Nanobody design against an Actinospica anti-sigma factor antagonist

Target, an anti-sigma factor antagonist from Actinospica (possibly one domain of it): MTPLEVQVDRDRPQAAVVTVRGEIDLTSAPRLREALIPAVEQGTTVLELSGVDFCDSSGLRVLVEAGHTARDGATSLRLAAVSPAVMQVLELVSAVEFFAMFPDVETALKD

Starting nanobody, numbered sequentially like the target: QVQLQESGGGLVQPGGSLRLSCTASESILKNIILGWYRQISGKERELVARILGGSSITDYSDSVKGRFTITRDNTKNTVYLQMNSLKRGDTAVYYCNAEKLRDLEFDDIWGQGTQVTVSS

The two are predicted to dock like this:
Amino acid sequence: MTPLEVQVDRDRPQAAVVTVRGEIDLTSAPRLREALIPAVEQGTTVLELSGVDFCDSSGLRVLVEAGHTARDGATSLRLAAVSPAVMQVLELVSAVEFFAMFPDVETALKD
Amino acid sequence: QVQLQESGGGLVQPGGSLRLSCTASESILKNIILGWYRQISGKERELVARILGGSSITDYSDSVKGRFTITRDNTKNTVYLQMNSLKRGDTAVYYCNAEKLRDLEFDDIWGQGTQVTVSS
């Protein structure tokens, strides 16, 4: 079992960068949620997902909640380097169109 | 509107097995989440298992991992919950659920529930 690692980088005043590595499942999703939702509430947030090697419906729910939170709060959630595991889940529920996606963090930060 | 009907509940001894079925009144779409929840008397409804439609991607609560298995048969519009090694703490009303994502919100459809009782 690969534990979920979540890093939040707020070095830039205009955006937070949240980096996620490992598996997003029912057990680990709360750790992602606790980092991601406050970031999105505070402002533009780039979520870097290249290190996510498993995602289930629990992970999907966190992403959907974060997207909804950004829309409601007039902030922005940007997905960078979405891994195949996460992309598969988004495609299965026709959710790809709801998210702004970028090949990497640098591109996502340029808006 | 899709309607969900559960069946397969009943009385079983500790250590026993049951298989719950949930049949949808219309075809189950690939882009929905199917699941089983339960309500233990005096407690709030809690997740048991979910499966993403069109895939074998599943998630389970810790309390049932290794004992319960969610599966589906799209040709029969049915989702199943195989419940093995049942414990008295598994006694609950079990509800089938279908969730569809619309505009970053989940719309839920619930079945009426089926009682599972684990007692000697």

All structures and binding effects here are computed, and none has been tested by experiment.

The first trial evaluates L52->I/T58->A in the nanobody's CDR2, and the predicted effect on binding is favorable. I52 lies against target S57, V89 and L92, as leucine did, and position 58 only grazes target D56 before and after. Isoleucine branches closer to the backbone and may fit this largely hydrophobic patch better, though the unchanged contacts do not explain the gain. This variant becomes the template, the design on which further changes are made.

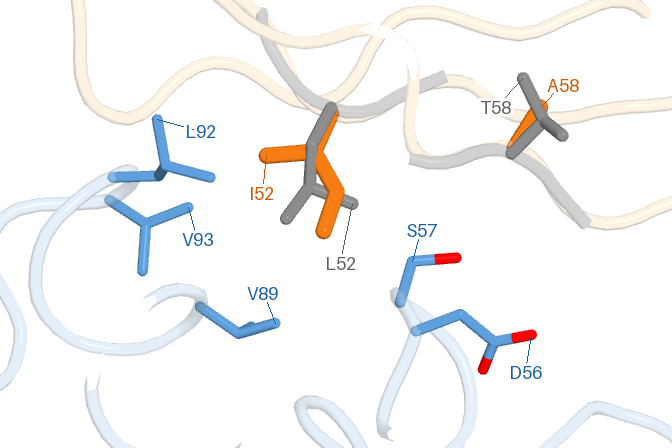
L52->I/T58->A near target S57, V89 and L92, with old side chains in gray, new ones in orange and target residues in blue. Each close-up shows one of several predicted models, with close polar atoms joined by dashes; the text counts only contacts that most of the models share.

Carrying D103->E/E105->R in CDR3, the nanobody is predicted to bind about as well as the template. Position 103 trades a backbone hydrogen bond to target R71 for a salt bridge. R105 rests on target H68 and hydrogen bonds to it just as glutamate did, which suggests that this contact needs a long polar side chain more than a particular charge. The template stays.

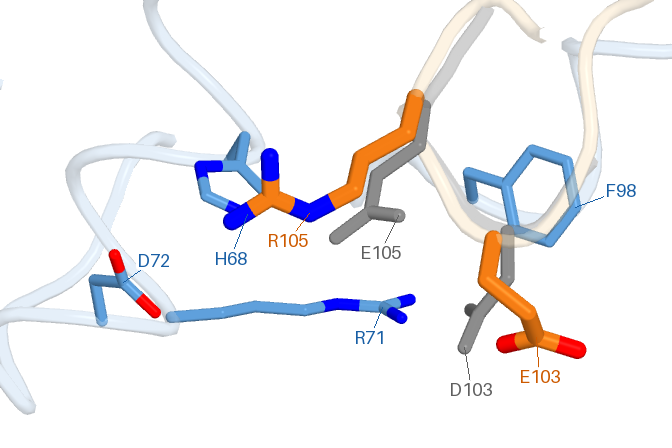
D103->E/E105->R beside target H68 and R71.

Variant I33->V/L104->M shows a predicted loss in affinity. In CDR1, the shorter V33 only brushes target S57 and L60, where isoleucine sat firmly against S57. In CDR3, M104 keeps leucine's contacts with target G67, H68, R71, F98 and F99 but loses V64. Both changes appear to loosen the fit, and neither is kept.

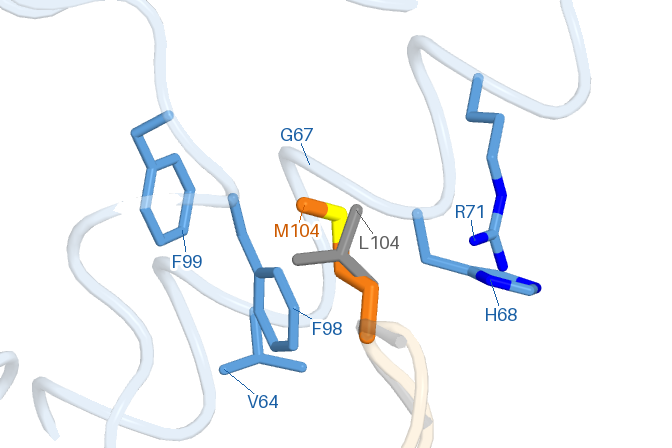
L104->M among target V64, G67, H68, R71, F98 and F99.

When N31->L/R50->E/F106->Q is applied, binding is expected to weaken sharply. The variant has no reliable modeled position on the target, so only the old contacts can be read. N31 touches target V93 and shares a backbone hydrogen bond with L92, R50 hydrogen bonds to target S57 and S58, and F106 covers target L60, R61 and V64. Glutamate at 50 might suit the nearby target R61, but it cannot donate hydrogen bonds as arginine does, and glutamine at 106 removes a broad nonpolar surface.

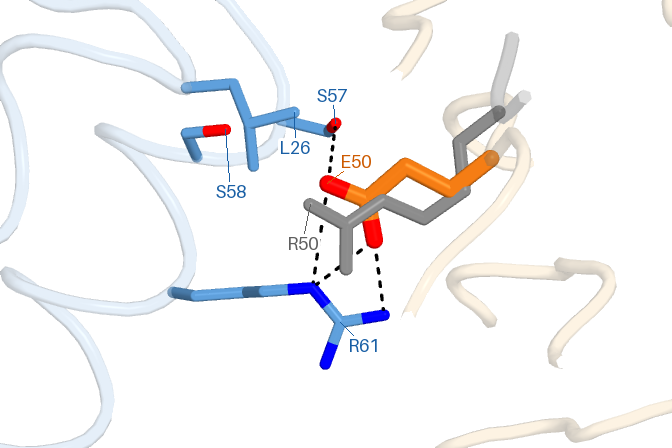
R50->E near target S57, S58 and R61.

Variant L104->Q/F106->V is predicted to be strongly affinity-lowering. Again the complex cannot be modeled with confidence. In the template, these two CDR3 residues cover the target helix from L60 to R71, with L104 also reaching target F98 and F99. Making one polar and the other small plausibly strips away much of that hydrophobic contact.

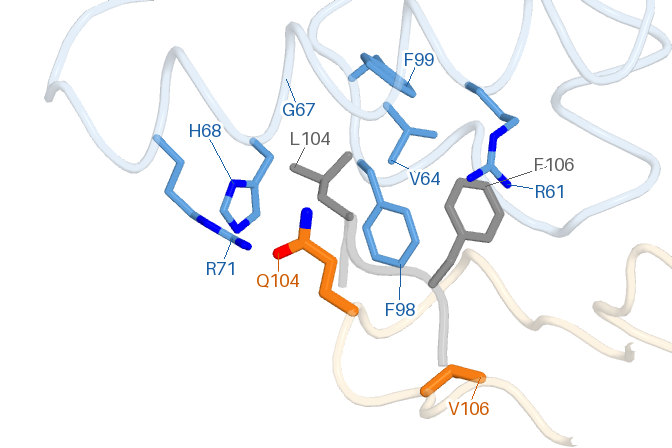
L104->Q/F106->V laid onto the template's pose, near target R61, V64, H68 and F98.

With I57->N/E99->Q/L104->K, predicted binding gets much worse. No dependable binding pose emerges. The changes remove the nonpolar side chain that lies against target D56 and Q88, neutralize the nanobody's salt-bridge partner for target R61, and put a positive charge where leucine sat between target R71 and the rings of F98 and F99. Any of these could be costly, and the template stands.

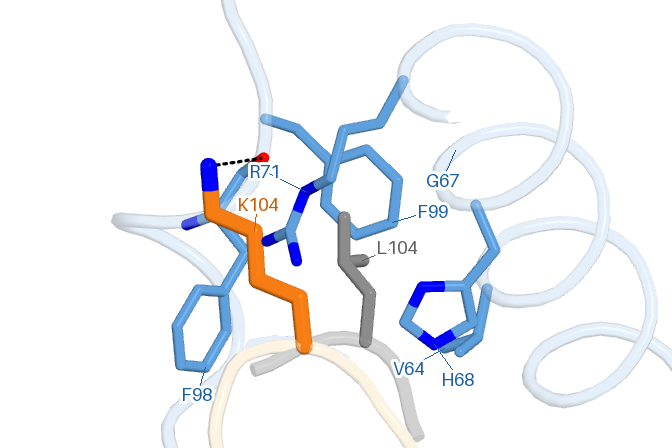
L104->K near target H68, R71, F98 and F99.

The next trial evaluates I32->A/S56->D, in CDR1 and CDR2, and the prediction for binding is favorable. Neither position makes a lasting contact with the target before or after. The neighboring I33 does gain a contact with target L60, so a small adjustment of the loop may contribute, but the cause is uncertain. Both changes enter the template.

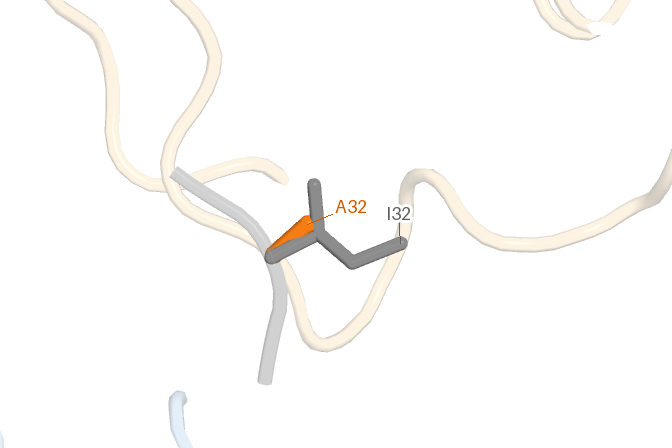
I32->A, with no target residue close enough to be drawn.

Carrying K30->S/I52->L, the nanobody is predicted to be a weaker binder than the template. Position 30 only skims target L92 as either lysine or serine, and the restored L52 meets the same target S57, V89 and L92 as isoleucine. The contacts offer no explanation, but the result agrees with the first trial in pointing to a preference for isoleucine at 52. The template keeps K30 and I52.

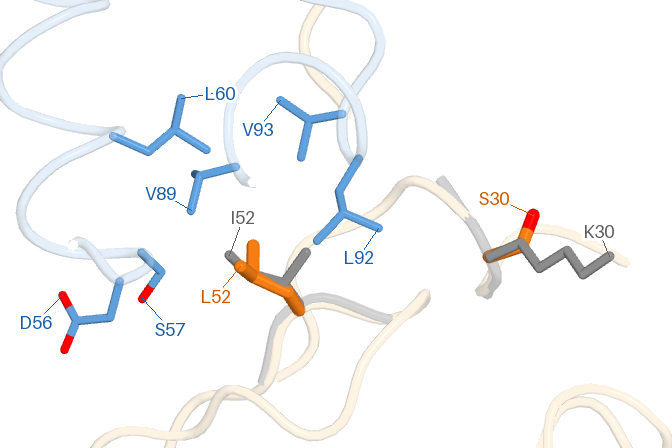
K30->S/I52->L near target S57, V89, L92 and V93.

Variant E105->R/F106->L shows essentially no change in predicted affinity. R105 lies against target H68 as glutamate does. L106 keeps the contact with target R61 but gives up those that phenylalanine makes with L60 and V64. A smaller hydrophobic residue thus seems tolerable at 106, at least alongside R105. The pair is not adopted.

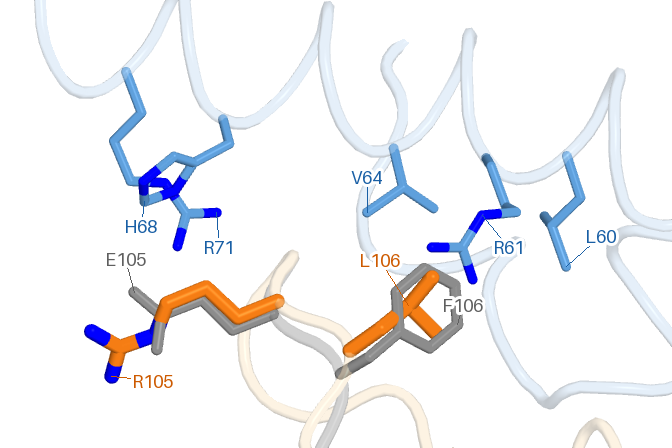
E105->R/F106->L along target L60, R61, V64 and H68.

When I52->L/E99->M is applied, binding is expected to weaken greatly. L52 again keeps the same target neighbors, while M99 in CDR3 makes only faint contact with target R61, where glutamate formed a salt bridge. The drop is larger than when I52->L came with K30->S, which suggests that the lost charge pair accounts for much of it. E99 stays.

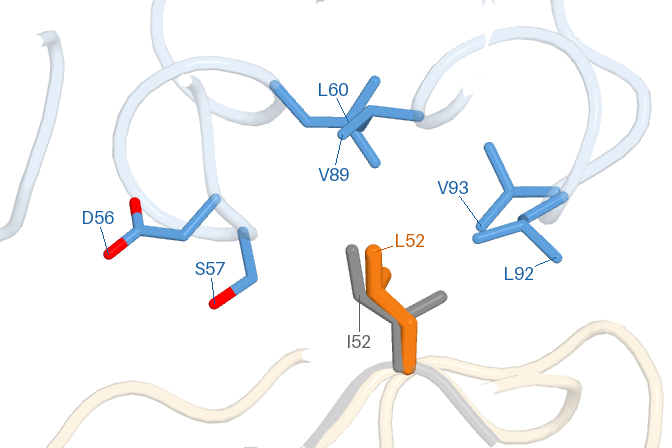
I52->L near target S57, V89 and L92.

Variant L101->F/E105->R/D108->E, all in CDR3, is predicted to be affinity-enhancing. F101 keeps leucine's contacts with target V64, A95 and F98 and extends to V93 and S94. R105 stays on target H68, and position 108 has no steady contact in either form. Elsewhere, D103 gains a contact with target F98 and I33 loses its contact with target L60. The larger ring spreading over a mostly nonpolar patch is a plausible source of the gain, though it is not tested alone. All three changes join the template.

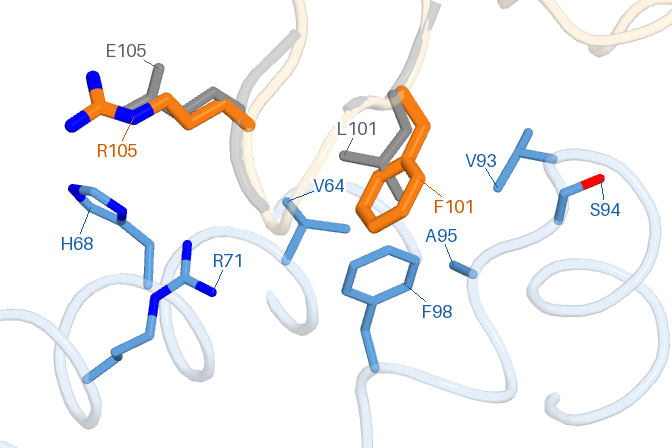
L101->F/E105->R near target V64, H68, V93, S94, A95 and F98.

With I52->G/D59->Y in CDR2, predicted binding gets far worse. The nanobody can no longer be placed reliably on the target. Glycine removes the side chain that fills the space by target S57, V89 and L92. Tyrosine puts a bulky ring where D59 sits against target D56 and hydrogen bonds to S57 and S58. A cavity, crowding or both could be responsible.

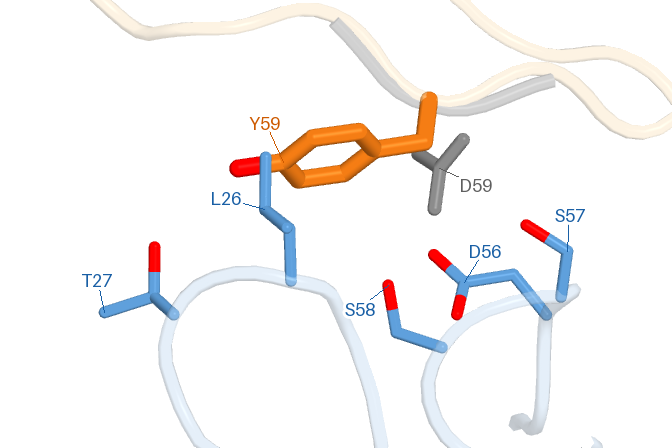
D59->Y laid onto the template's pose, near target L26, D56, S57 and S58.

The next trial evaluates L104->I/F106->Y, and the predicted effect is strongly unfavorable. I104 keeps target G67, H68, R71 and F98 but no longer reaches F99. Y106 retains only target V64, losing L60 and R61, and F101 slips away from target S94. These conservative changes thin the contacts across CDR3, which suggests that shape matters here as well as hydrophobicity. Neither is kept.

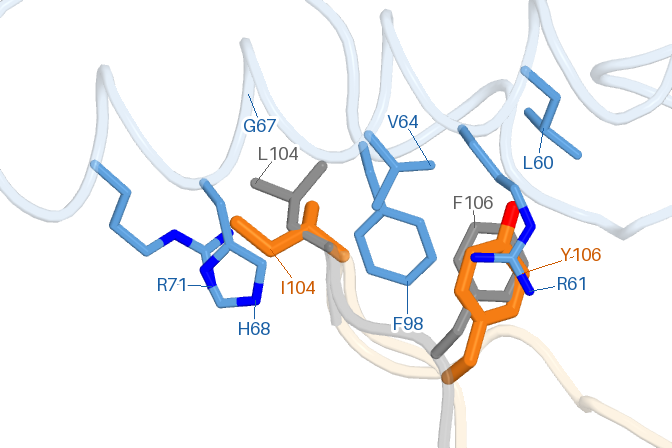
L104->I/F106->Y near target L60, R61, V64, H68 and F98.

Carrying I57->T/D59->E, the nanobody is predicted to bind much like the template. Position 57 shifts its contact from target D56 to F54, and the nanobody's S55 loses touch with target L92. E59 preserves the hydrogen bonds to target S57 and S58 and adds one to the S57 backbone, while its negative charge remains close to target D56. Keeping the bonds to the two serines may be what makes the swap tolerable. The template is unchanged.

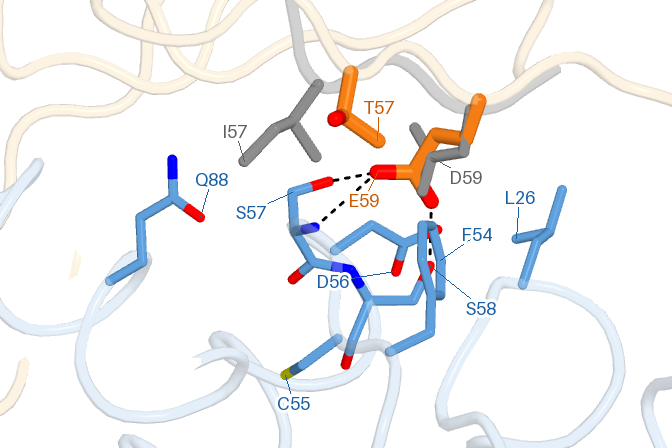
I57->T/D59->E near target F54, D56, S57 and S58.

Variant R50->Q/F101->L shows a loss in computed affinity. Q50 keeps the hydrogen bonds to target S57 and S58 and replaces a like-charge approach to R61 with another hydrogen bond. The nanobody's D59 loses its bond to target S57 and gains one to the L26 backbone. L101 gives up target V93 and S94, and D103 loses target F98. The smaller CDR3 footprint or the rearranged polar network could be the cause, and both changes are dropped.

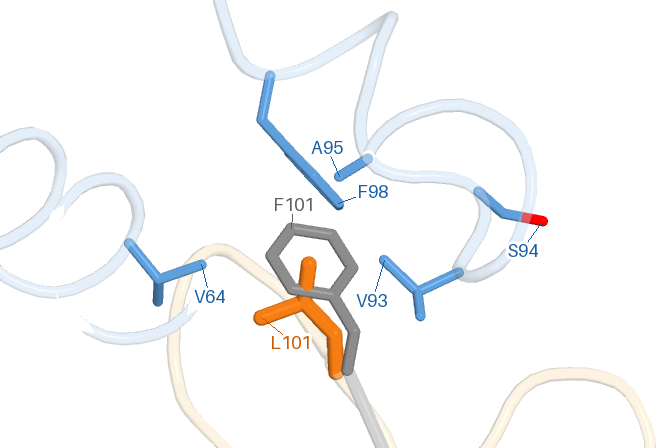
F101->L beside target V64, V93, S94, A95 and F98.

When R50->K/S55->T/L104->P is applied, binding is expected to weaken severely. The modeled complex is too uncertain to give new contacts. Lysine keeps the charge at 50 but lacks the broad hydrogen-bonding group with which arginine reaches target S57 and S58, and threonine adds bulk beside target L92. Proline constrains the CDR3 backbone and probably cannot fill leucine's place by target F98 and F99.

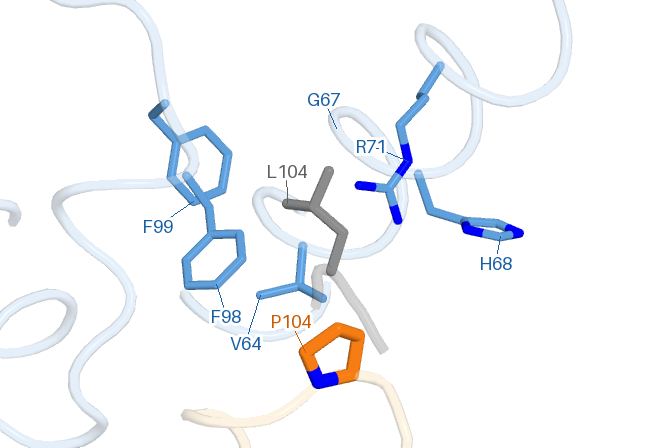
L104->P laid onto the template's pose, near target G67, H68, R71, F98 and F99.

Variant D59->N/F101->V is predicted to be roughly affinity-preserving. N59 keeps the hydrogen bonds to target S57 and S58, turns the like-charge approach to target D56 into a hydrogen bond, and touches target L26. V101 holds target V64, A95 and F98 but loses V93 and S94, while I33 moves from target S57 to L60 and D103 loses target F98. Relief of the charge repulsion may offset the smaller side chain at 101, or the ring may matter less than it seemed. The template stays.

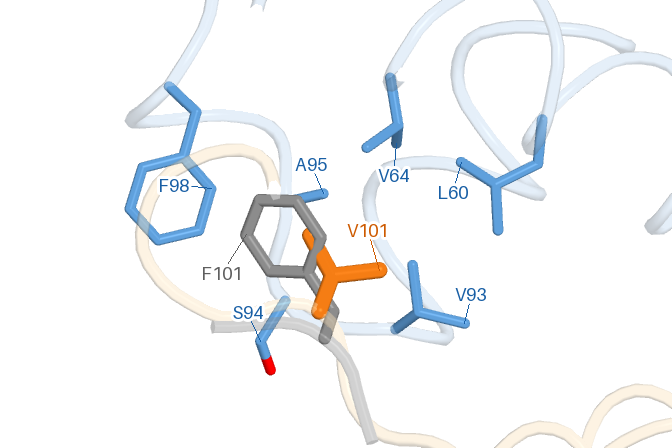
F101->V near target V64, V93, S94, A95 and F98.

With I33->A/L104->F, predicted binding gets much worse. A33 no longer makes steady contact with the target, and the nanobody's R50 now lies against target S57. F104 meets the same residues as leucine, yet F101 loses target S94 and D103 loses target F98. The ring may displace the surrounding loop, although the truncation at 33 could matter as much. Neither change is kept.

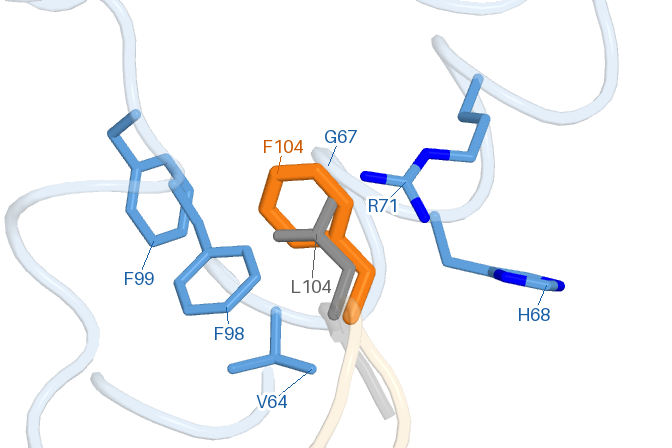
L104->F among target G67, H68, R71, F98 and F99.

The best design overall is the template formed by L101->F/E105->R/D108->E, which also carries L52->I/T58->A and I32->A/S56->D. It is predicted to bind far better than the starting nanobody, and its interface is modeled with confidence.

Final nanobody: QVQLQESGGGLVQPGGSLRLSCTASESILKNAILGWYRQISGKERELVARIIGGSDIADYSDSVKGRFTITRDNTKNTVYLQMNSLKRGDTAVYYCNAEKFRDLRFDEIWGQGTQVTVSS

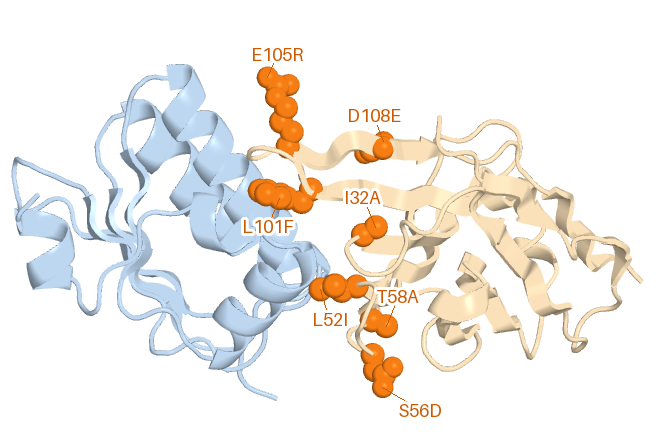
The final complex, with the target in pale blue, the nanobody in pale orange and side chains that differ from the start as orange spheres.

Against this target, the predictions favor a hydrophobic CDR3 laid across the helical surface around target V64, H68 and F98. Leucine is preferred at nanobody position 104, since every variant replacing it fares worse, although each carries other changes too. Position 101 suits a nonpolar side chain, with phenylalanine covering the most surface and valine tolerated alongside N59. Position 106 suits phenylalanine, or leucine alongside R105. Around these, the predictions favor E99 paired with target R61 and an acidic residue at 103 facing target R71, while 105 accepts either charge against target H68.

On the CDR1 and CDR2 side, they favor isoleucine at 52 against target S57, V89 and L92, isoleucine at 33 beside target S57, and hydrogen bonds to target S57 and S58 from R50 and from aspartate, glutamate or asparagine at 59. They argue against polar, charged or reshaped side chains at 104, loss of the charge at 99, smaller residues at 33 or 52, and a bulky ring at 59, with the caution that all of these are inferred from changes made in combination.